Researcher: The surface this nanobody covers is a largely hydrophobic patch of helices, strands and loops on ribosomal protein uL23 from Spirochaetota. Both chains are numbered sequentially, without antibody numbering.

The target is: MRADQIIIEPVLSEKTNIAREGETKKYTFKVRMDSNKFQIKAAVKELFGVEVADCNVMIVKGKPKYSRGKGGSILGNTGDWKKAVVTLAKGASIQAIEGV

The starting binder is: EVQLVESGGGLVQPGGSLRLSCAASGSISSSGFMAWYRQAPGKGRELVAGIFPLGITMYADSVKGRFTISRDNAKNTLYLQMNSLRPEDTAVYYCAFARSPSSASPSDYYWGQGTLVTVSS

In silico complex, binder last:
Amino acid sequence: MRADQIIIEPVLSEKTNIAREGETKKYTFKVRMDSNKFQIKAAVKELFGVEVADCNVMIVKGKPKYSRGKGGSILGNTGDWKKAVVTLAKGASIQAIEGV
Amino acid sequence: EVQLVESGGGLVQPGGSLRLSCAASGSISSSGFMAWYRQAPGKGRELVAGIFPLGITMYADSVKGRFTISRDNAKNTLYLQMNSLRPEDTAVYYCAFARSPSSASPSDYYWGQGTLVTVSS
Repeated sequence: MRADQIIIEPVLSEKTNIAREGETKKYTFKVRMDSNKFQIKAAVKELFGVEVADCNVMIVKGKPKYSRGKGGSILGNTGDWKKAVVTLAKGASIQAIEGV
Repeated sequence: EVQLVESGGGLVQPGGSLRLSCAASGSISSSGFMAWYRQAPGKGRELVAGIFPLGITMYADSVKGRFTISRDNAKNTLYLQMNSLRPEDTAVYYCAFARSPSSASPSDYYWGQGTLVTVSS
């Protein structure tokens, strides 16, 4: 999967660098559901030109819908999305996002 | 050098639409970051929408779902489609360009002269 297909958009409302700022910057992204943290780290490096120290992923739940299909239950929900919190190396930043 | 010229501003009623354009010339590359900022009277300049290399976009929460940023690299033109306009969208809108999203702060961007958008009943 190509880097521009993995990163969907930055999540600007989730800044975590206020009280502990000055060491490392963290940025939150909405990412493709089928991506893993290694793909996400590589994508951020390629798209924004920054070194990545760490990446934590989680699923943010939307409204759940349960459907019963052949072979078992199907948990369908078009509102779920994958969130990645990407920690950059010391001194790195994505200033375009910081300009808010 | 880089020059940015905005157009498309004007007076519009609440609920209306406008499309802003920003013609870019000079040493512009598709690897740069482009954005729309706005400044309302008595307020600081704020990001409205940005477009990164490879077409990844970001939006201020206040405009998400109503505004769409796009870029035509063949014409070196940045667009902002503004729908469902509200009086609080009244501002001077500025086009901005940075050669790299990672290394330049907004104070180092190239800026246009601005185009006024007034949303009033």

Modeller: Every structure and binding outcome here is computed by a prediction model, not measured. Each candidate is built on the running best and compared with it.

Researcher: Binder Phe33 rests on target Ala96, binder Phe52 on target Phe48, Ala96 and Ile97, and binder Ser102 hydrogen-bonds to Phe48's backbone. Should I expect F33W, F52S and S102G to boost binding?

Modeller: No, expect a decline, with no reliable placement on the target. Losing a ring from that hydrophobic cluster could be costly, but the swaps can't be separated.

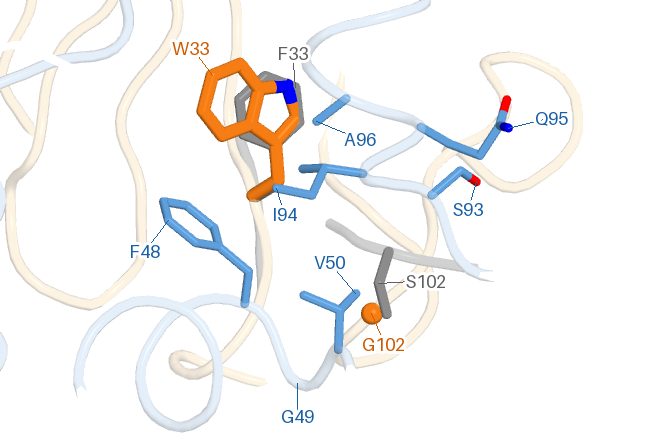
S102G and F33W, overlaid on the earlier pose near target Phe48 and Ala96, with old side chains gray, new ones orange and target residues blue. The close-ups each come from a single predicted structure, whose polar contacts are dashed; the discussion ignores those that don't recur across predictions.

Researcher: Binder Leu54 touches target Asp4 and Leu47. In CDR3, Pro101 lies against target Phe48 and makes backbone hydrogen bonds to Gln95 and Ala96, while Ala104 grazes Gln95. What would L54G, P101A and A104P do?

Modeller: Probably weaken binding, and the model finds no convincing fit. Trimming two contacting side chains may remove too much packing.

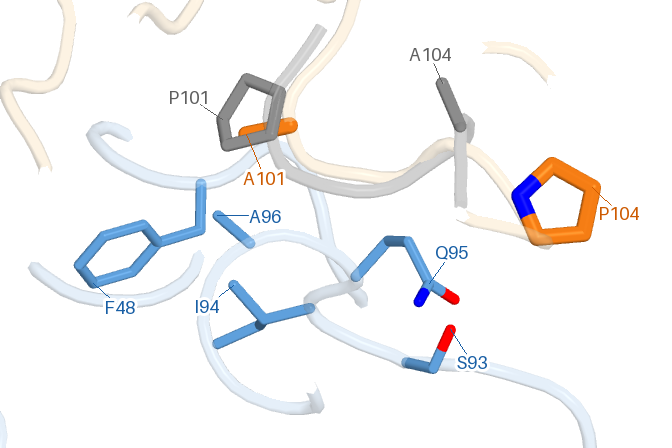
P101A and A104P beside target Phe48, Gln95 and Ala96.

Researcher: What's your estimate for A104P alone, at that glancing contact with target Gln95?

Modeller: It preserves binding, by this estimate, so the starting design stays. The proline still only skims Gln95. Elsewhere, binder Tyr37 and Pro106 gain contacts while binder Leu47 and Phe52 lose some, perhaps an even trade.

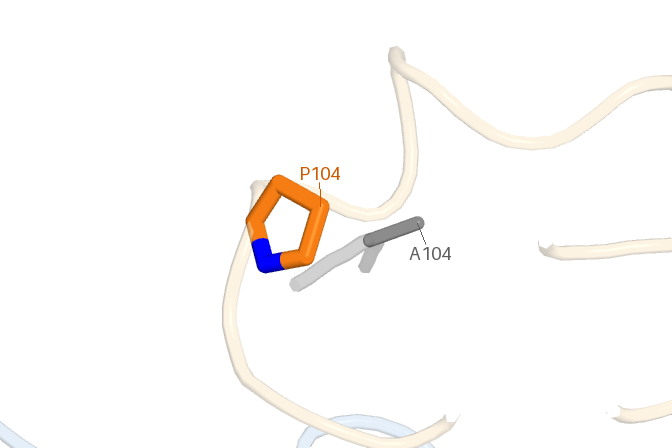
A104P, with no target residue near enough to draw.

Researcher: Binder Ile56 sits against target Ile7 and Leu47. Binder Ser103 brushes target Gln95, and binder Tyr109 brushes Gln95 and Ala96. Would I56N, S103P and Y109F hurt binding?

Modeller: Yes, they're predicted to hurt, leaving the binder's position uncertain. A polar asparagine between hydrophobic neighbours is one suspect among the three.

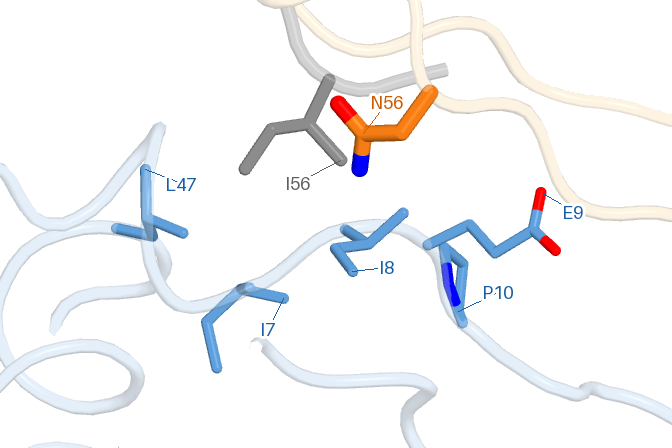
I56N near target Ile7 and Leu47.

Researcher: Should I expect a boost from P101E alone, replacing the proline that meets target Phe48, Gln95 and Ala96?

Modeller: No, a decline is likely, and no dependable complex emerges. Proline may hold CDR3 in shape for its backbone hydrogen bonds, whereas glutamate is flexible and brings charge to an oily spot.

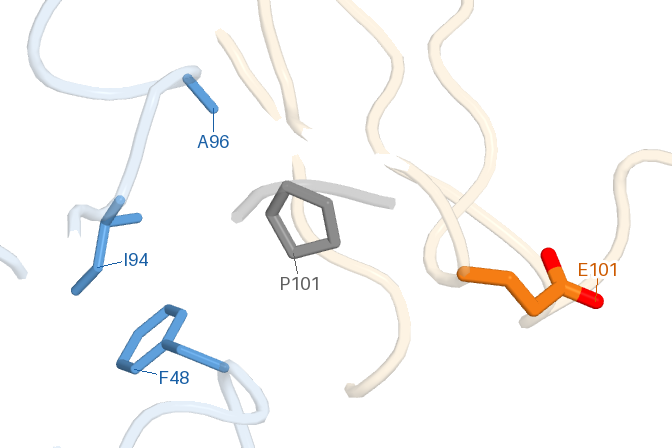
P101E overlaid on the earlier pose, beside target Phe48, Ile94 and Ala96.

Researcher: In CDR2, Leu54 covers target Asp4 and Leu47, and Ile56 covers target Ile7 and Leu47. What do you expect from L54K with I56V?

Modeller: Probably stronger binding, making this the running best. Lys54 keeps both contacts and adds a salt bridge to target Glu46. Val56 now meets Asp4 and Leu47, and binder Ser102 gains a backbone hydrogen bond to target Gln95. Lysine plausibly suits this acidic edge, since its stem packs while its tip pairs with a charge, though valine may contribute too.

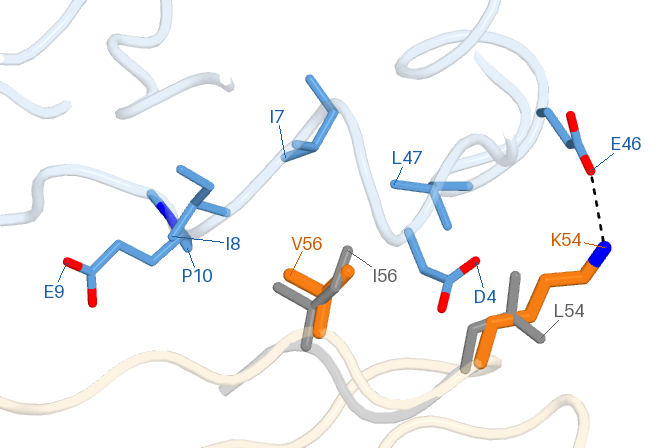
L54K and I56V near target Asp4, Ile7, Glu46 and Leu47.

Researcher: Binder Tyr59 hardly reaches target Leu12, and Ser102 has that bond to Gln95. Do Y59K and S102D strengthen, weaken or preserve binding?

Modeller: They weaken it greatly, by this estimate, with no trustworthy pose. Aspartate might be repelled by nearby backbone carbonyls, but either swap could be responsible.

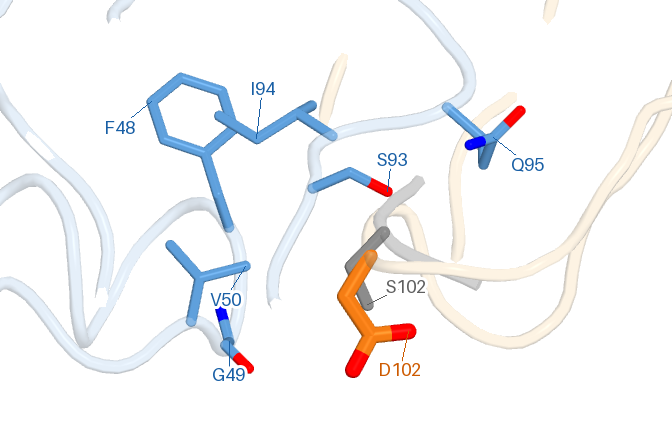
S102D near target Phe48, Ser93 and Gln95.

Researcher: Would K54S hurt, given binder Lys54's contacts with target Asp4, Glu46 and Leu47?

Modeller: Yes, it's predicted to hurt badly, and the model can't settle on a placement. Serine is short and uncharged, so it presumably gives up both packing and salt bridge.

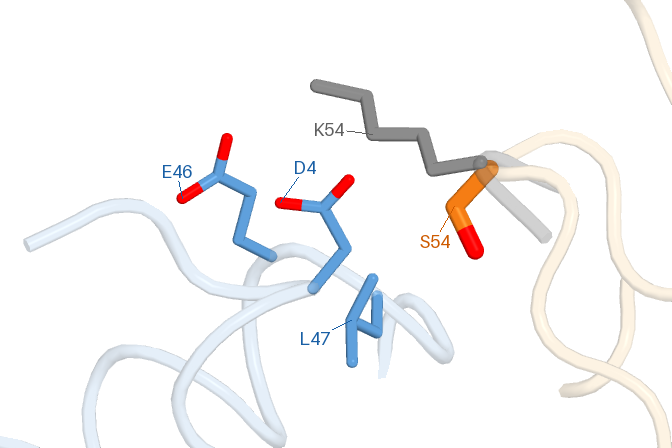
K54S near target Asp4, Glu46 and Leu47.

Researcher: Binder Pro101 bonds through its backbone to target Gln95 and Ala96, and Ser103 grazes Gln95. Should P101L with S103T boost binding?

Modeller: No, expect a decline. Leu101 leans on target Phe48 and keeps the Gln95 bond, but the Ala96 bond goes, as does binder Ser102's bond to Gln95. Thr103 stays marginal, and binder Pro106 reaches target Val100. Extra packing apparently can't make up for the lost backbone pairing.

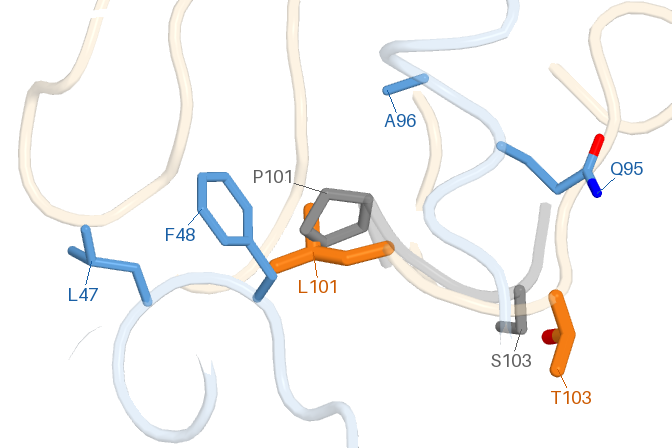
P101L and S103T near target Phe48, Gln95 and Ala96.

Researcher: Binder Phe52 nestles among target Phe48, Ala96 and Ile97, while Tyr109 skims Gln95 and Ala96. What would F52Q with Y109F do?

Modeller: Probably weaken binding sharply, with no credible fit. Glutamine's polar amide seems a poor match for that cluster, although it isn't tested alone.

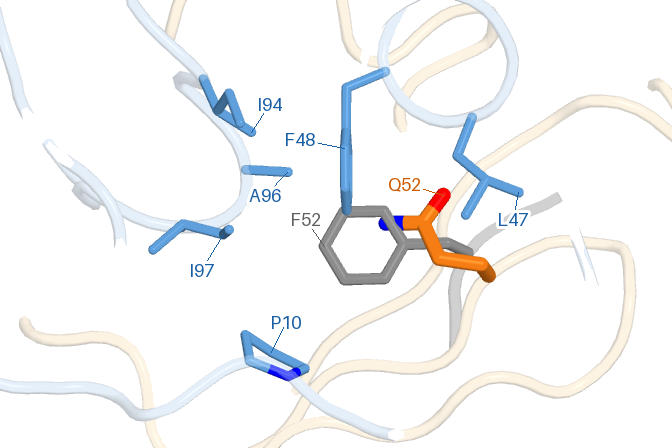
F52Q near target Phe48, Ala96 and Ile97.

Researcher: And your estimate for F52M alone, in the same cluster?

Modeller: Much weaker, by this estimate, and again the placement is unresolved. Methionine is hydrophobic too, so the site likely needs phenylalanine's flat, rigid shape.

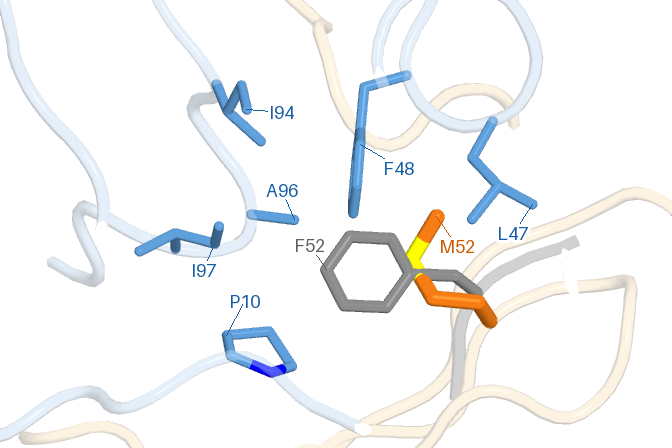
F52M near target Phe48, Ala96 and Ile97.

Researcher: Would F33Y, at the CDR1 ring resting on target Ala96, hurt binding?

Modeller: No, it should help, actually, and it becomes the running best. Tyr33 still rests on Ala96, and its hydroxyl has no evident partner, so the contacts don't explain the gain.

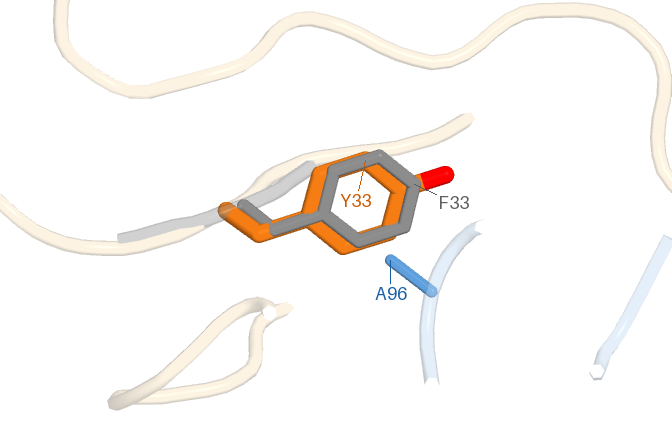
F33Y beside target Ala96.

Researcher: Binder Ser31 has no lasting contact, Thr57 skims target Ile8, Glu9 and Pro10, and binder Tyr109 skims target Gln95 and Ala96. Should S31R, T57L and Y109W boost binding?

Modeller: Yes, a boost is likely, and all three carry forward. Arg31 and Leu57 stay peripheral, but Trp109 presses on Gln95 and Ala96. Binder Pro101 regains target Phe48, while Ser102 loses its Gln95 bond and Pro106 leaves target Gly99. The larger ring may fill a gap, though no candidate isolates it.

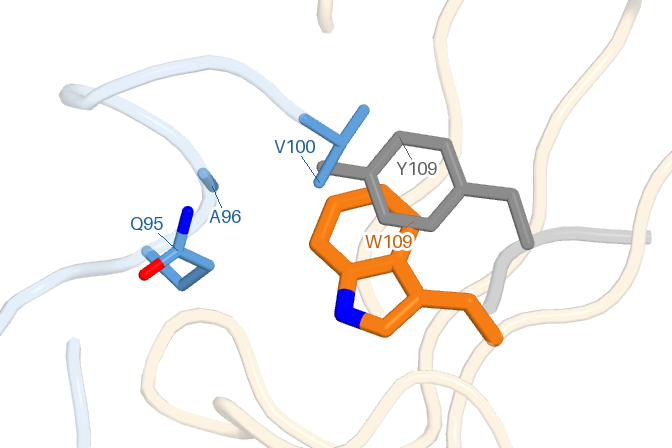
Y109W near target Gln95, Ala96 and Val100.

Researcher: Binder Pro53 only just reaches target Leu47, as binder Ala104 does target Gln95. What do you expect from P53F with A104P?

Modeller: Probably stronger binding, so both join the running best. Phe53 lies against target Glu46 and Leu47, Pro104 stays marginal, and binder Pro106 settles on target Gln95 and Val100. Since A104P was neutral earlier, the new ring is the likelier cause, though the background has changed.

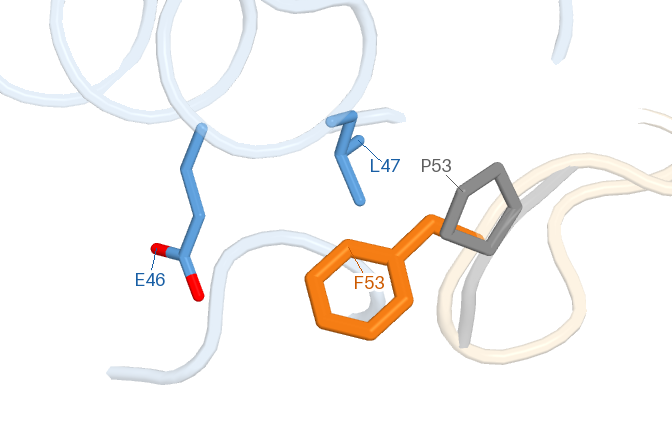
P53F beside target Glu46 and Leu47.

Researcher: Binder Tyr33 covers target Ala96, and Lys54 lies on target Asp4 and Leu47 while pairing with Glu46. What's your estimate for Y33E with K54H?

Modeller: Far weaker, by this estimate, without a reliable pose. Glutamate replaces a packing ring with charge, and histidine is shorter than lysine and mostly neutral, so either could be costly.

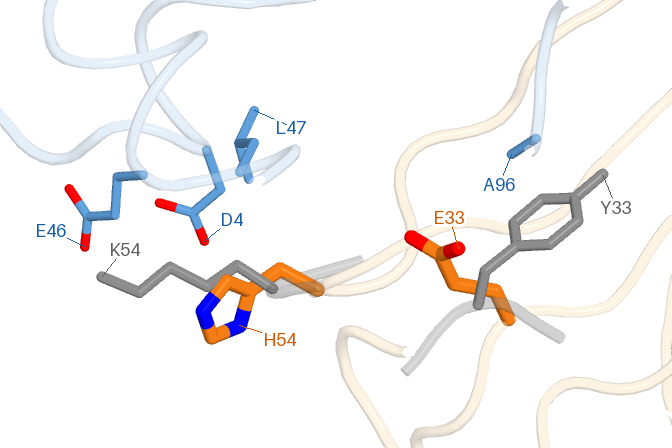
K54H and Y33E near target Asp4, Glu46, Leu47 and Ala96.

Researcher: Binder Phe52 now touches target Phe48 and Ala96, Tyr59 grazes target Leu12, and Pro101 meets target Phe48, Gln95 and Ala96. Would F52Y, Y59F and P101I hurt?

Modeller: Yes, they're predicted to hurt severely, and no clear fit remains. A buried hydroxyl at 52 or a loosened CDR3 could each explain it.

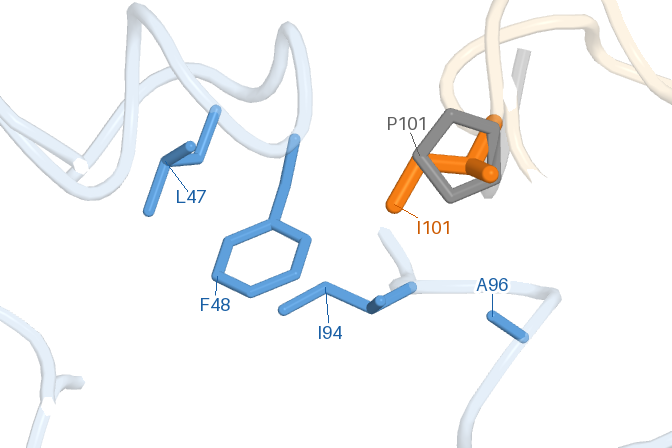
P101I near target Leu47, Phe48 and Ala96.

Researcher: Binder Arg31 now brushes target Glu46, and Lys54 still holds target Asp4, Glu46 and Leu47. Should R31S with K54G boost binding?

Modeller: No, expect a steep decline. Ser31 has no stable contact, Gly54 merely grazes Asp4, and binder Phe53 slips off target Leu47. Losing the salt bridge and its surrounding packing probably matters most, consistent with K54S.

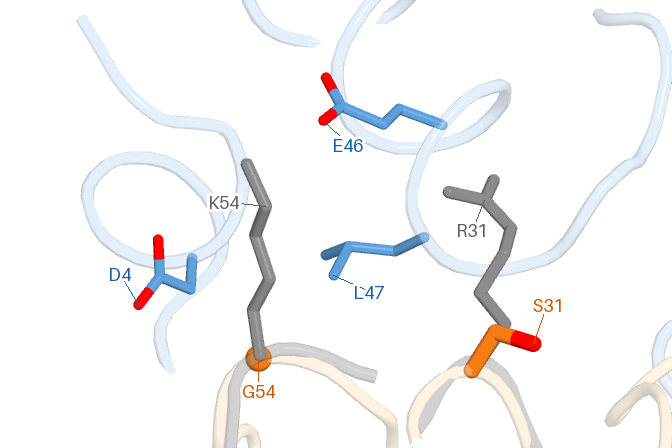
K54G and R31S near target Asp4, Glu46 and Leu47.

Researcher: Binder Arg31 skims target Glu46, Val56 sits on target Asp4 and Leu47, and Pro104 skims target Gln95. What would R31Q, V56I and P104Q do?

Modeller: Probably weaken binding. Gln31 makes no lasting contact, Ile56 keeps valine's partners, and Gln104 hydrogen-bonds to target Ser93 and the backbone of Gly91. However, binder Arg45 and Pro106 lose target Val100, and Pro106 also loses Gln95. The new bonds may not repay that packing.

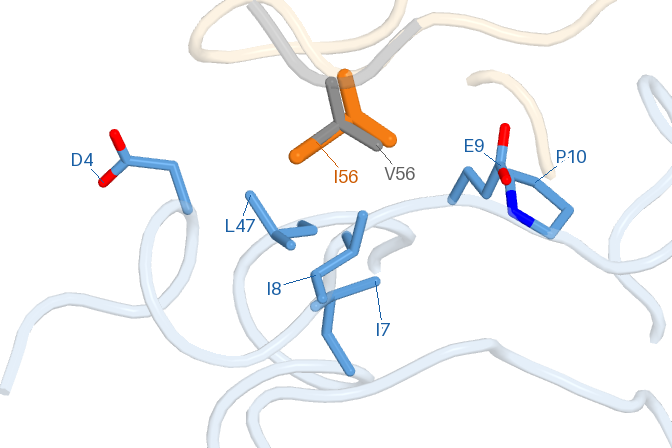
V56I near target Asp4, Ile7 and Leu47.

Researcher: Which design comes out best overall?

Modeller: The one carrying S31R, F33Y, P53F, L54K, I56V, T57L, A104P and Y109W. It is predicted to bind far better than the start, with a confidently modelled interface.

Its sequence is: EVQLVESGGGLVQPGGSLRLSCAASGSISSRGYMAWYRQAPGKGRELVAGIFFKGVLMYADSVKGRFTISRDNAKNTLYLQMNSLRPEDTAVYYCAFARSPSSPSPSDWYWGQGTLVTVSS

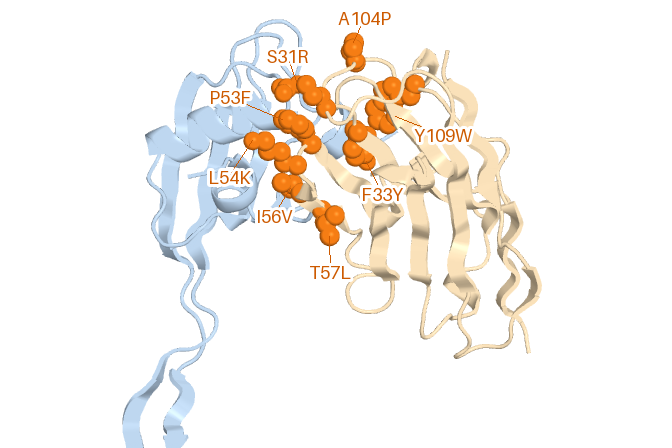
The final complex, with the target pale blue, the binder pale orange and changed side chains as orange spheres.

Researcher: What does this target want from a binder?

Modeller: The predictions favor aromatic rings around target Phe48 and Ala96, with phenylalanine at binder position 52 and tyrosine at 33, plus proline at 101 for backbone pairing with target Gln95 and Ala96. At the edge formed by target Asp4, Glu46 and Leu47, they favor a long, positive lysine at binder position 54, flanked by hydrophobic Phe53 and Val56.

In the final model, binder Met58 covers target Pro10, Leu12 and Ile97, and binder Lys64 pairs with target Glu9. Binder Pro106 and Trp109 cover target Gln95 and Val100, joined at Val100 by framework Tyr37, Arg45 and Trp111, though none of these contacts is tested alone.

The predictions argue against replacing binder Phe52 or Pro101, shortening Lys54, putting acidic side chains against the hydrophobic centre, or trading packing for peripheral hydrogen bonds.